# Shaping an antibody interface against a DUF559 protein

The starting design is an antibody Fv modelled against a DUF559 domain-containing protein from Alphaproteobacteria, sitting mainly on its light chain. Every structure and binding outcome here is a computational prediction, not a measurement.

Target: MGDWLKQRAKEMRHEPVLYERRLWKLLRDRRLGGLKFRRQFTIGRYIVDFICFRHRLIVEADGPQHEDRAQDAARDKWLTEQGFRVLRFPNQQIENRRDEVIATILAAAEAKVTRD

Starting design: VH: QVQLQESGPGLVKPSETLSLTCSVSGGSISSGSSTWIRQPPGKGLEWVGYIKPDGSTNYNPSLKSRITISVAPSKNHFSLELTSMTAADTAVYYCARSGERDLPTADYWGQGTLVTVSS VL: DIVMTQSPVSLPVTPGEPASISCNSSQSLYSDEGINYLDWYLQKPGQSPKLMIYLASIRDFGVPDRFSGSGSGTDFTLKISRVEAEDVGVYYCMQHYTGPPTFGPGTRVDIK

Predicted starting complex, target first:
């Protein structure tokens, strides 16, 4: 039990980097629908994986549960108050269902921005 | 909490070089851009220049030949040298920092220090 | 250099009422990335400037939601939905789109 947890924690520390990189390969250089994303952008007191300002869209790889979900909720609330939508994709979806990730991002980019 | 403090002389003679230091606490100067902004008494703000963590600089072109901004990471401070001072350079000088590496947005400001150029 | 202008020069306000400040640039601050490179600062009497809004519309952390920024291209607005006494001071816009960053001349907000 203790050795398994230690090995799992080590794996979790490396997985976010891997799947963040895989998302970046899809998003970089306007590859996805001409959308421009900045990587690892600081906004307020948070760092987001990918941000598209034109469509007020944040995209993140949602790795293993090593962060507090309450902290994620507070972060998302603040980002939403700034006018951004946050899309998170589980690592398995990024790995195995890339077409769904692409379609979800493109659909979000085509949705009208709330004026309020 | 990031805190900034300017230090240096309050009085500079014409034609001499101003040298100011900004001490940073509560954060590393390696994590964001380091900026100098000035304000002549009773007037508006004027951007002087900044230096990014990678060492690249962006200086106000009207002052460019007279400016040097540098960092001392081991002391966690950065500095401004402004040569050939004239009365027009009398101002409150602020150090400031950006939390975003790619933007000169000034998230944090020092208290400011008045520098007077007088014979 | 991009020249920034602000209006009004002075804005007397009544607490509880809305206020609006305009900032104009000599050229567009809008990139093809969808970013307007404009920030707003407040300098309260006797204090250093403080970041309020950046990239035209993003409130800095801790800035009350009665402050909002809007606009695009060359025309930008800072609004205070219900002015409070602590909102007095000089408001500066600043562009950082290209060339050296440049500040507007400031708008003084005072209580009537």
């Amino acid at each position: 039990m203790g050795d398994w947890l230690k090995q799992r924690a080590k794996e979790m520390r490396h997985e976010p980097v891997l799947y963040e990189r895989r998302l970046w390969k899809l998003l970089r250089d306007r590859r996805l629908g001409g959308l421009k994303f900045r990587r690892q952008f600081t906004i307020g007191r948070y760092i987001v994986d990918f941000i598209c300002f034109r469509h007020r869209l944040i995209v993140e790889a949602d790795g293993p549960q090593h962060e507090d979900r309450a902290q994620d909720a507070a972060r998302d609330k603040w980002l939403t108050e700034q006018g951004f939508r946050v899309l998170r994709f589980p690592n398995q979806q990024i790995e195995n269902r890339r077409d769904e990730v692409i379609a979800t991002i493109l659909a979000a980019a085509e949705a009208k921005v709330t004026r309020d | 909490q990031v805190q900034l403090q300017e230090s240096g002389p309050g009085l500079v003679k014409p034609s001499e070089t101003l040298s100011l230091t900004c001490s940073v606490s509560g954060g590393s100067i390696s994590s964001g851009s380091s900026t100098w902004i000035r304000q002549p008494p009773g007037k508006g703000l004027e951007w002087v220049g900044y230096i990014k963590p990678d060492g690249s600089t962006n200086y106000n072109p009207s002052l460019k030949s007279r400016i040097t901004i540098s960092v001392a990471p081991s002391k966690n401070h950065f500095s401004l040298e402004l040569t050939s001072m004239t009365a027009a350079d009398t101002a409150v000088y602020y150090c400031a920092r950006s939390g975003e590496r790619d933007l000169p947005t000034a998230d944090y400001w020092g208290q400011g220090t008045l520098v007077t150029v007088s014979s | 250099d991009i020249v920034m202008t602000q209006s009004p020069v002075s804005l007397p306000v009544t607490p509880g009422e809305p206020a609006s400040i305009s900032c104009n640039s000599s050229q567009s601050l809008y990139s093809d990335e969808g970013i307007n490179y404009l920030d707003w600062y407040l300098q309260k009497p006797g204090q250093s400037p403080k970041l309020m809004i950046y990239l035209a519309s993003i409130r800095d952390f801790g800035v009350p939601d009665r402050f909002s920024g809007s606009g695009s291209g060359t025309d930008f607005t800072l609004k205070i939905s219900r002015v409070e006494a602590e909102d007095v001071g000089v408001y500066y816009c600043m562009q950082h789109y290209t060339g050296p960053p440049t500040f507007g001349p400031g708008t003084r907000v005072d209580i009537k």

Numbering is sequential along each chain. Light-chain CDR-L1 faces a basic patch: D32 forms a salt bridge with target R30, E33 forms one with target R38, and Y37 also hydrogen-bonds to R38. Light-chain I35 and L55 rest on target F53. In CDR-L2, I58 covers target I43 and F84, and F61 lies against target R45 and W78. Heavy-chain L103, in CDR-H3, meets target F41.

## 1. Heavy-chain 102, light-chain 54

The edits are D to Q at heavy-chain position 102 and Y to L at light-chain position 54, and the prediction is strongly destabilizing for binding. Beforehand, D102 grazes target R38, and framework Y54 hydrogen-bonds to the backbone of target G44. The variant has no reliable pose, so contacts cannot explain the loss.

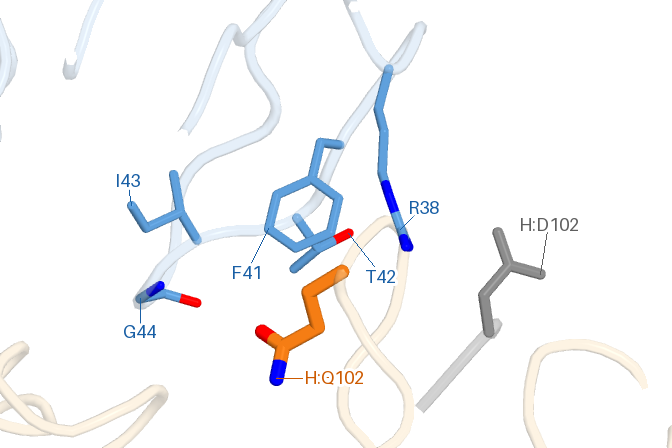
D to Q at heavy-chain position 102 on the earlier pose, with the old side chain gray, the new one orange, and target residues including R38 and T42 blue. Here and below, any dashes link polar atoms that lie close in one sampled model; the text goes by what most predictions agree on, which may be fewer bonds.

## 2. Heavy-chain 102, light-chain 98

With D to Q at heavy-chain position 102 and T to N at light-chain position 98, the binder is predicted to fall far short of the running best. T98, in CDR-L3, has no persistent target contact to lose, and D102 only a marginal one. The new placement is uncertain and the drop unexplained.

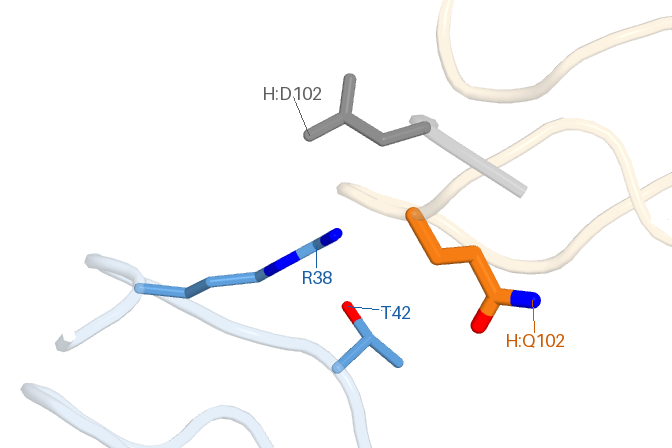
D to Q at heavy-chain position 102, overlaid on the earlier pose beside target R38 and T42.

## 3. Heavy-chain 102, light-chain 57

For D to Q at heavy-chain position 102 with S to G at light-chain position 57, predicted affinity is compromised. Glycine has no hydroxyl, and the serine's hydrogen bond to target R56 disappears. The pose also changes, putting Q102 against target R45 and Y46 with a hydrogen bond to target Q71.

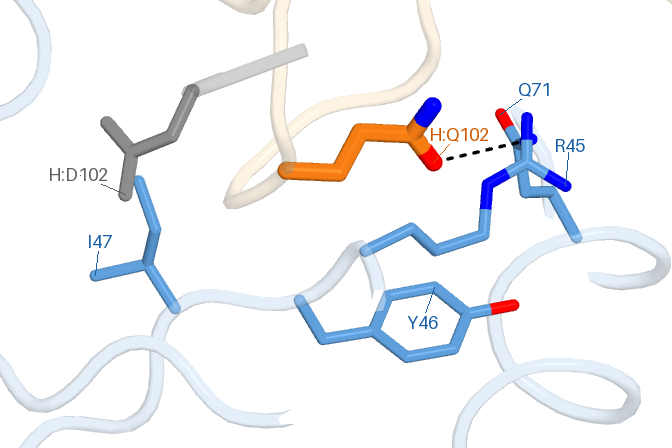
D to Q at heavy-chain position 102 near target R45, Y46 and Q71, with the old binder overlaid on the new pose.

## 4. Light-chain 35 and 37

With I to L at position 35 and Y to F at position 37, modelled binding is weaker than for the running best. I35 normally sits on target F53, and phenylalanine lacks the hydroxyl that Y37 offers target R38. Either change could matter, but no dependable pose emerges.

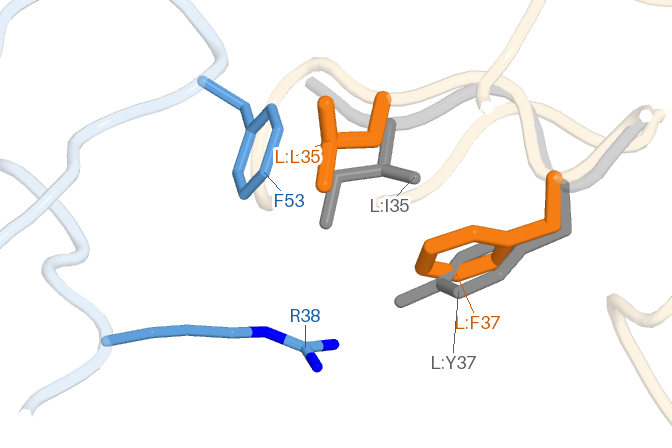
Light-chain I to L at position 35 and Y to F at position 37, on the earlier pose with target R38 and F53.

## 5. Light-chain 33 and 61

E to D at position 33 with F to W at position 61 is predicted to hurt binding. The shorter acid keeps its salt bridge to target R38 but loses its packing there and its backbone hydrogen bond with target R54. W61 retains target R45 but leaves target W78. Light-chain I58 gains contact with target F53, apparently too little to compensate.

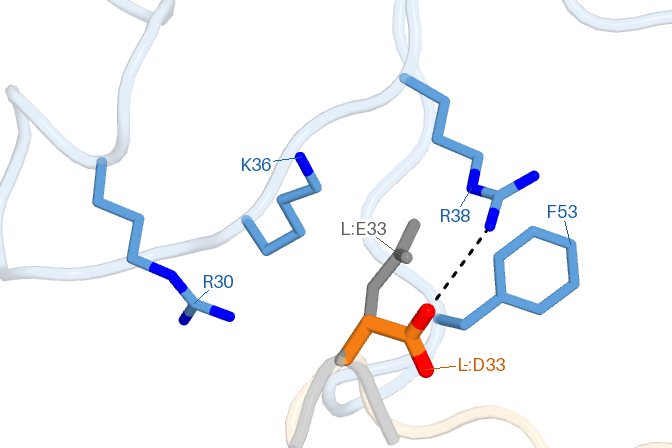
E to D at light-chain position 33, with target K36 and R38.

## 6. Heavy-chain 100, light-chain 33 and 37

This variant combines E to G at heavy-chain position 100 with light-chain E to Y at position 33 and Y to V at position 37. The computed effect is strongly destabilizing for binding. E100 only brushes target T42, but the light-chain edits remove the charge and hydroxyl facing target R38. That is a plausible cause, though the pose is unresolved.

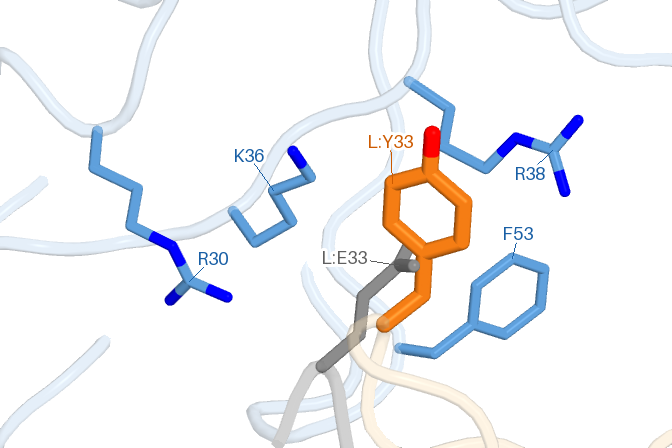
E to Y at light-chain position 33, with target K36 and R38.

## 7. Light-chain 37, 54 and 58

With Y to G at position 37, Y to K at position 54 and I to V at position 58, the binder is expected to trail the running best badly. No pose is trustworthy, but the edits strip a partner from target R38, add positive charge near an arginine-rich surface, and shorten the side chain covering target I43 and F84.

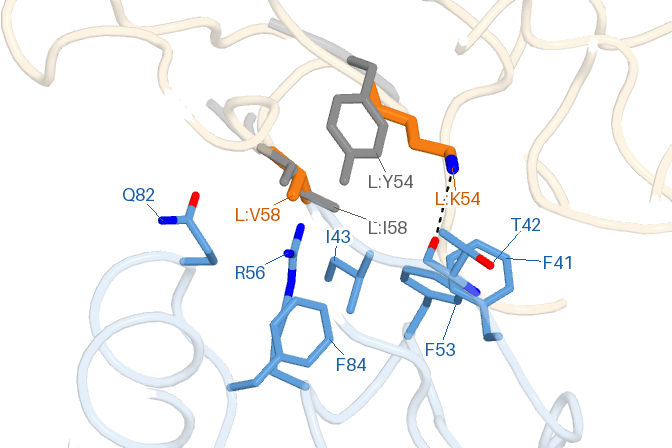
Light-chain I to V at position 58 and Y to K at position 54, with target T42, I43 and F84.

## 8. Heavy-chain 102, light-chain 35 and 59

For D to Y at heavy-chain position 102, with light-chain I to R at position 35 and R to Q at position 59, predicted affinity is severely compromised. In the running best, the R59 backbone bonds to target Q82 and I35 lies on target F53. A charge may suit that hydrophobic contact poorly, although there is no firm pose to check.

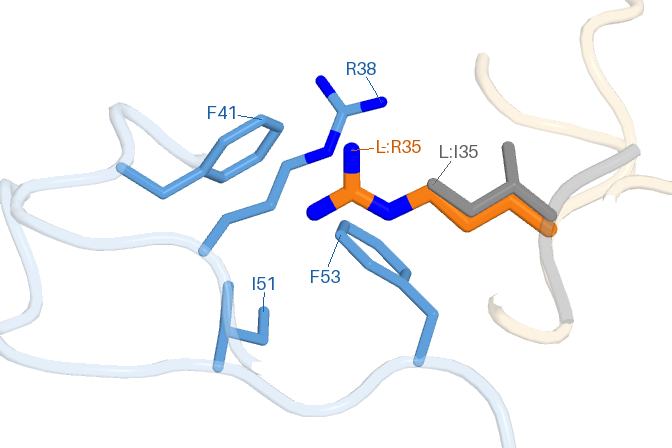
I to R at light-chain position 35, on the earlier pose near target R38, F41 and F53.

## 9. Light-chain 33, 37 and 54

With E to I at position 33, Y to W at position 37 and Y to L at position 54, modelled binding is far weaker than for the running best. Isoleucine cannot form the salt bridge to target R38, and both tyrosines, which bond to target R38 and G44, are replaced. The variant cannot be placed reliably, so the causes stay entangled.

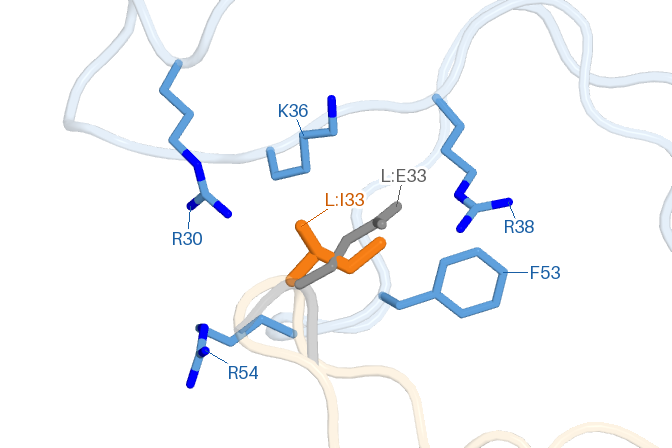
E to I at light-chain position 33, on the earlier pose with target K36, R38 and R54.

## 10. Light-chain 55 and 59

L to I at position 55 with R to K at position 59 looks roughly binding-neutral in the prediction. I55 still meets target F53. K59 loses the backbone bond to target Q82 and just grazes target G44, while light-chain Y30 loses its hydrogen bond to target R54 and light-chain I58 leaves target F84. The starting design remains the running best.

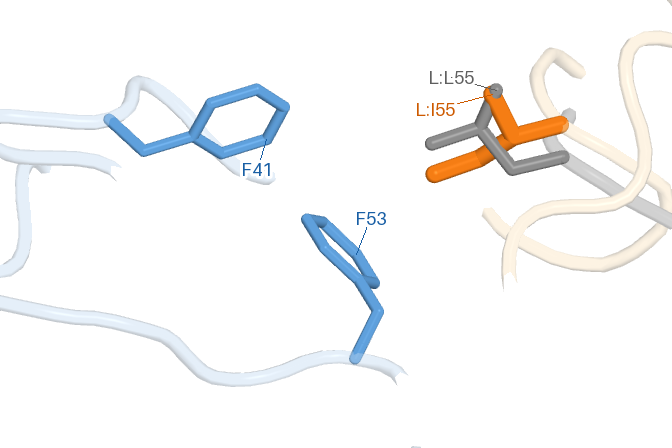
L to I at light-chain position 55, with target F41 and F53.

## 11. Light-chain 32 and 54

The edits are D to S at position 32 and Y to H at position 54, and the prediction is destabilizing for binding. Neutral serine cannot keep the salt bridge to target R30, which may contribute. Without a settled pose, the fate of the hydrogen bonds to target R54 and G44 is unknown.

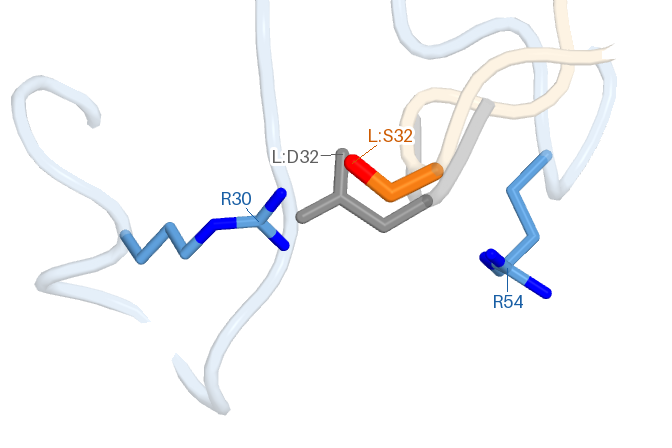
D to S at light-chain position 32, with target R30 and R54.

## 12. Heavy-chain 100 and 102

With E to D at position 100 and D to Q at position 102, the binder is predicted to outbind the running best. Where glutamate only brushed target T42, the shorter D100 packs against it and hydrogen-bonds to its backbone and side chain. Q102 bonds to the backbone of target R39. That same glutamine appears in three losing variants, so its value probably depends on the accompanying edit. Both edits carry forward.

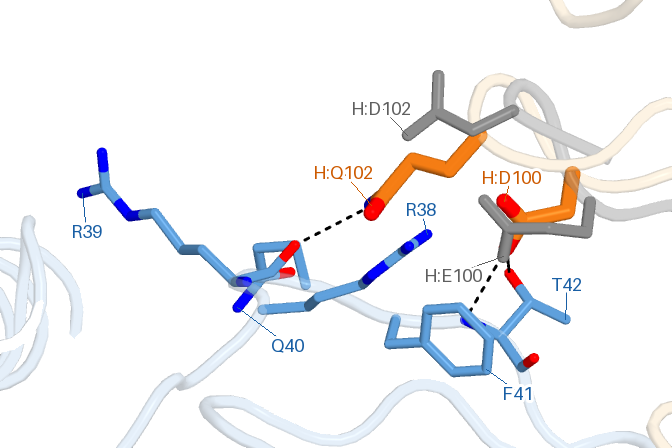
Heavy-chain E to D at position 100 and D to Q at position 102, with target R38 through T42.

## 13. Heavy-chain 102, light-chain 33

For Q to H at heavy-chain position 102 with E to D at light-chain position 33, predicted affinity is severely compromised. Histidine may not reproduce glutamine's bond to target R39, and shortening the acid at target R38 again accompanies a loss. No credible pose is available to test either idea.

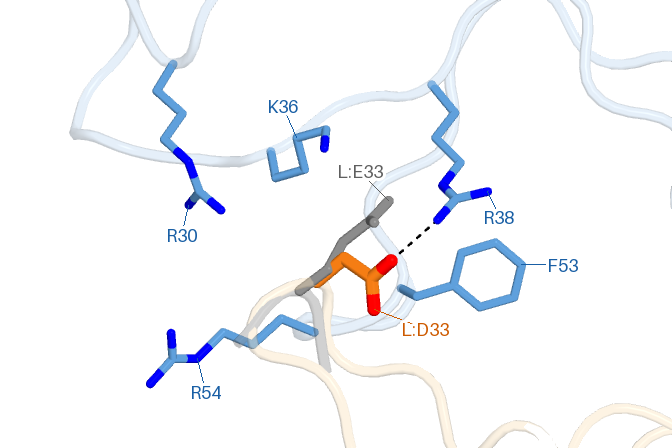
E to D at light-chain position 33, with target K36, R38 and R54.

## 14. Light-chain 30 and 54

With Y to W at position 30 and Y to L at position 54, modelled binding is stronger than for the running best. The tyrosines' hydrogen bonds to target R54 and G44 go, as does the bond from heavy-chain D100 to the target T42 side chain. However, light-chain I58 gains packing on target Q82 and light-chain F61 regains target W78, so a better-seated CDR-L2 may compensate. L54, present in two earlier losses, is evidently tolerable here. Both edits are kept.

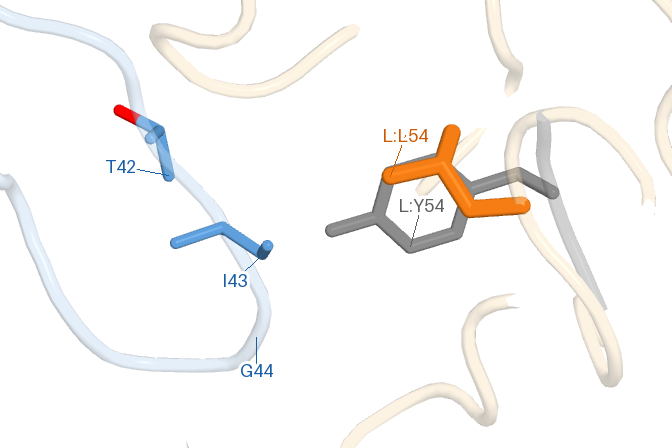
Y to L at light-chain position 54, with target T42, I43 and G44.

## 15. Light-chain 33, 58 and 61

Together, E to R at position 33, I to V at position 58 and F to R at position 61 are predicted to hurt binding greatly. The pose is uncertain, but repulsion is plausible, since arginines replace the residues facing target K36, R38 and R45. Valine also offers target I43 and F84 less surface.

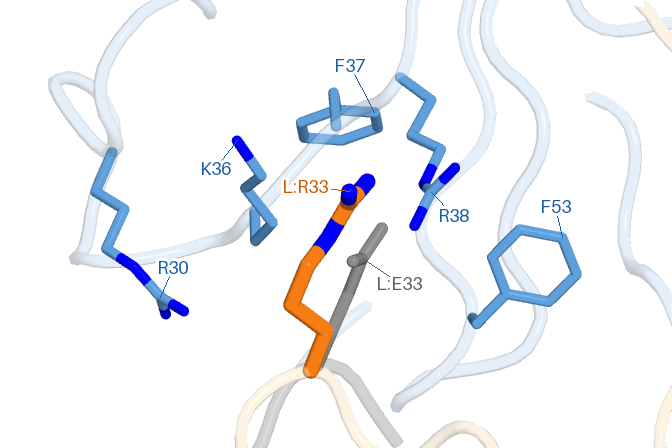
E to R at light-chain position 33, on the earlier pose with target R30, K36 and R38.

## 16. Light-chain 30, 60 and 101

The edits are W to F at position 30, D to A at position 60 and P to N at position 101, and the prediction is stabilizing for binding. F30 skims target R54 as tryptophan did, A60 still grazes target W78 but no longer G44, and position 101 has no steady contact before or after. Heavy-chain D100 recovers its bond to the target T42 side chain, so the benefit may be indirect. All three edits carry forward.

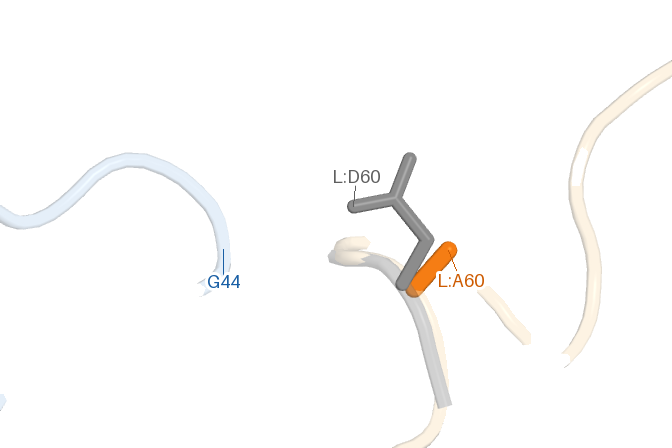
D to A at light-chain position 60, with target G44.

## What this target wants

Variant 16, which inherits the edits of variants 12 and 14, is the overall best. Its predicted binding is far better than the starting design's, with moderate confidence in the interface.

Final design: VH: QVQLQESGPGLVKPSETLSLTCSVSGGSISSGSSTWIRQPPGKGLEWVGYIKPDGSTNYNPSLKSRITISVAPSKNHFSLELTSMTAADTAVYYCARSGDRQLPTADYWGQGTLVTVSS VL: DIVMTQSPVSLPVTPGEPASISCNSSQSLFSDEGINYLDWYLQKPGQSPKLMILLASIRAFGVPDRFSGSGSGTDFTLKISRVEAEDVGVYYCMQHYTGPNTFGPGTRVDIK

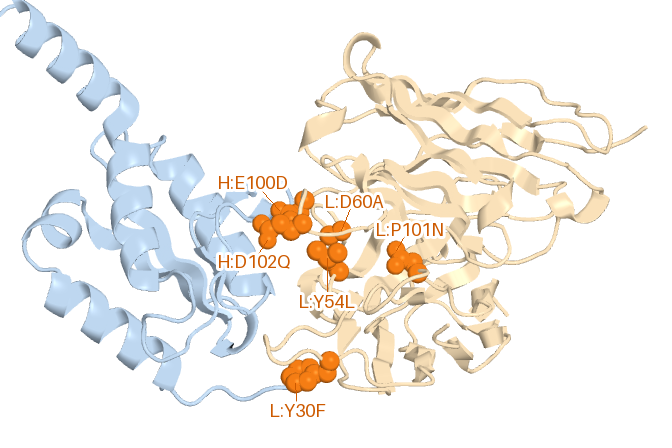
The final complex, with the target pale blue, the binder pale orange, and side chains that differ from the start as orange spheres.

The predictions favor glutamate at light-chain 33 and tyrosine at light-chain 37, both holding target R38. They favor aliphatic side chains on the hydrophobic surfaces: light-chain I35 and L55 (or isoleucine) on target F53, light-chain I58 on target I43 and F84, and heavy-chain L103 on target F41. Aromatic light-chain F61 covers target R45, Y46 and W78, while light-chain S57 and the R59 backbone bond to target R56 and Q82. In the heavy chain, a short acid at 100 paired with glutamine at 102 reaches the target backbone at T42 and R39.

Light-chain 30 and 54 can give up their hydrogen bonds. The predictions disfavor adding positive charge to this interface, replacing light-chain E33 or Y37, and trimming light-chain I58. Every variant carries several edits, so these preferences are inferred from combinations, and none is established for a single residue.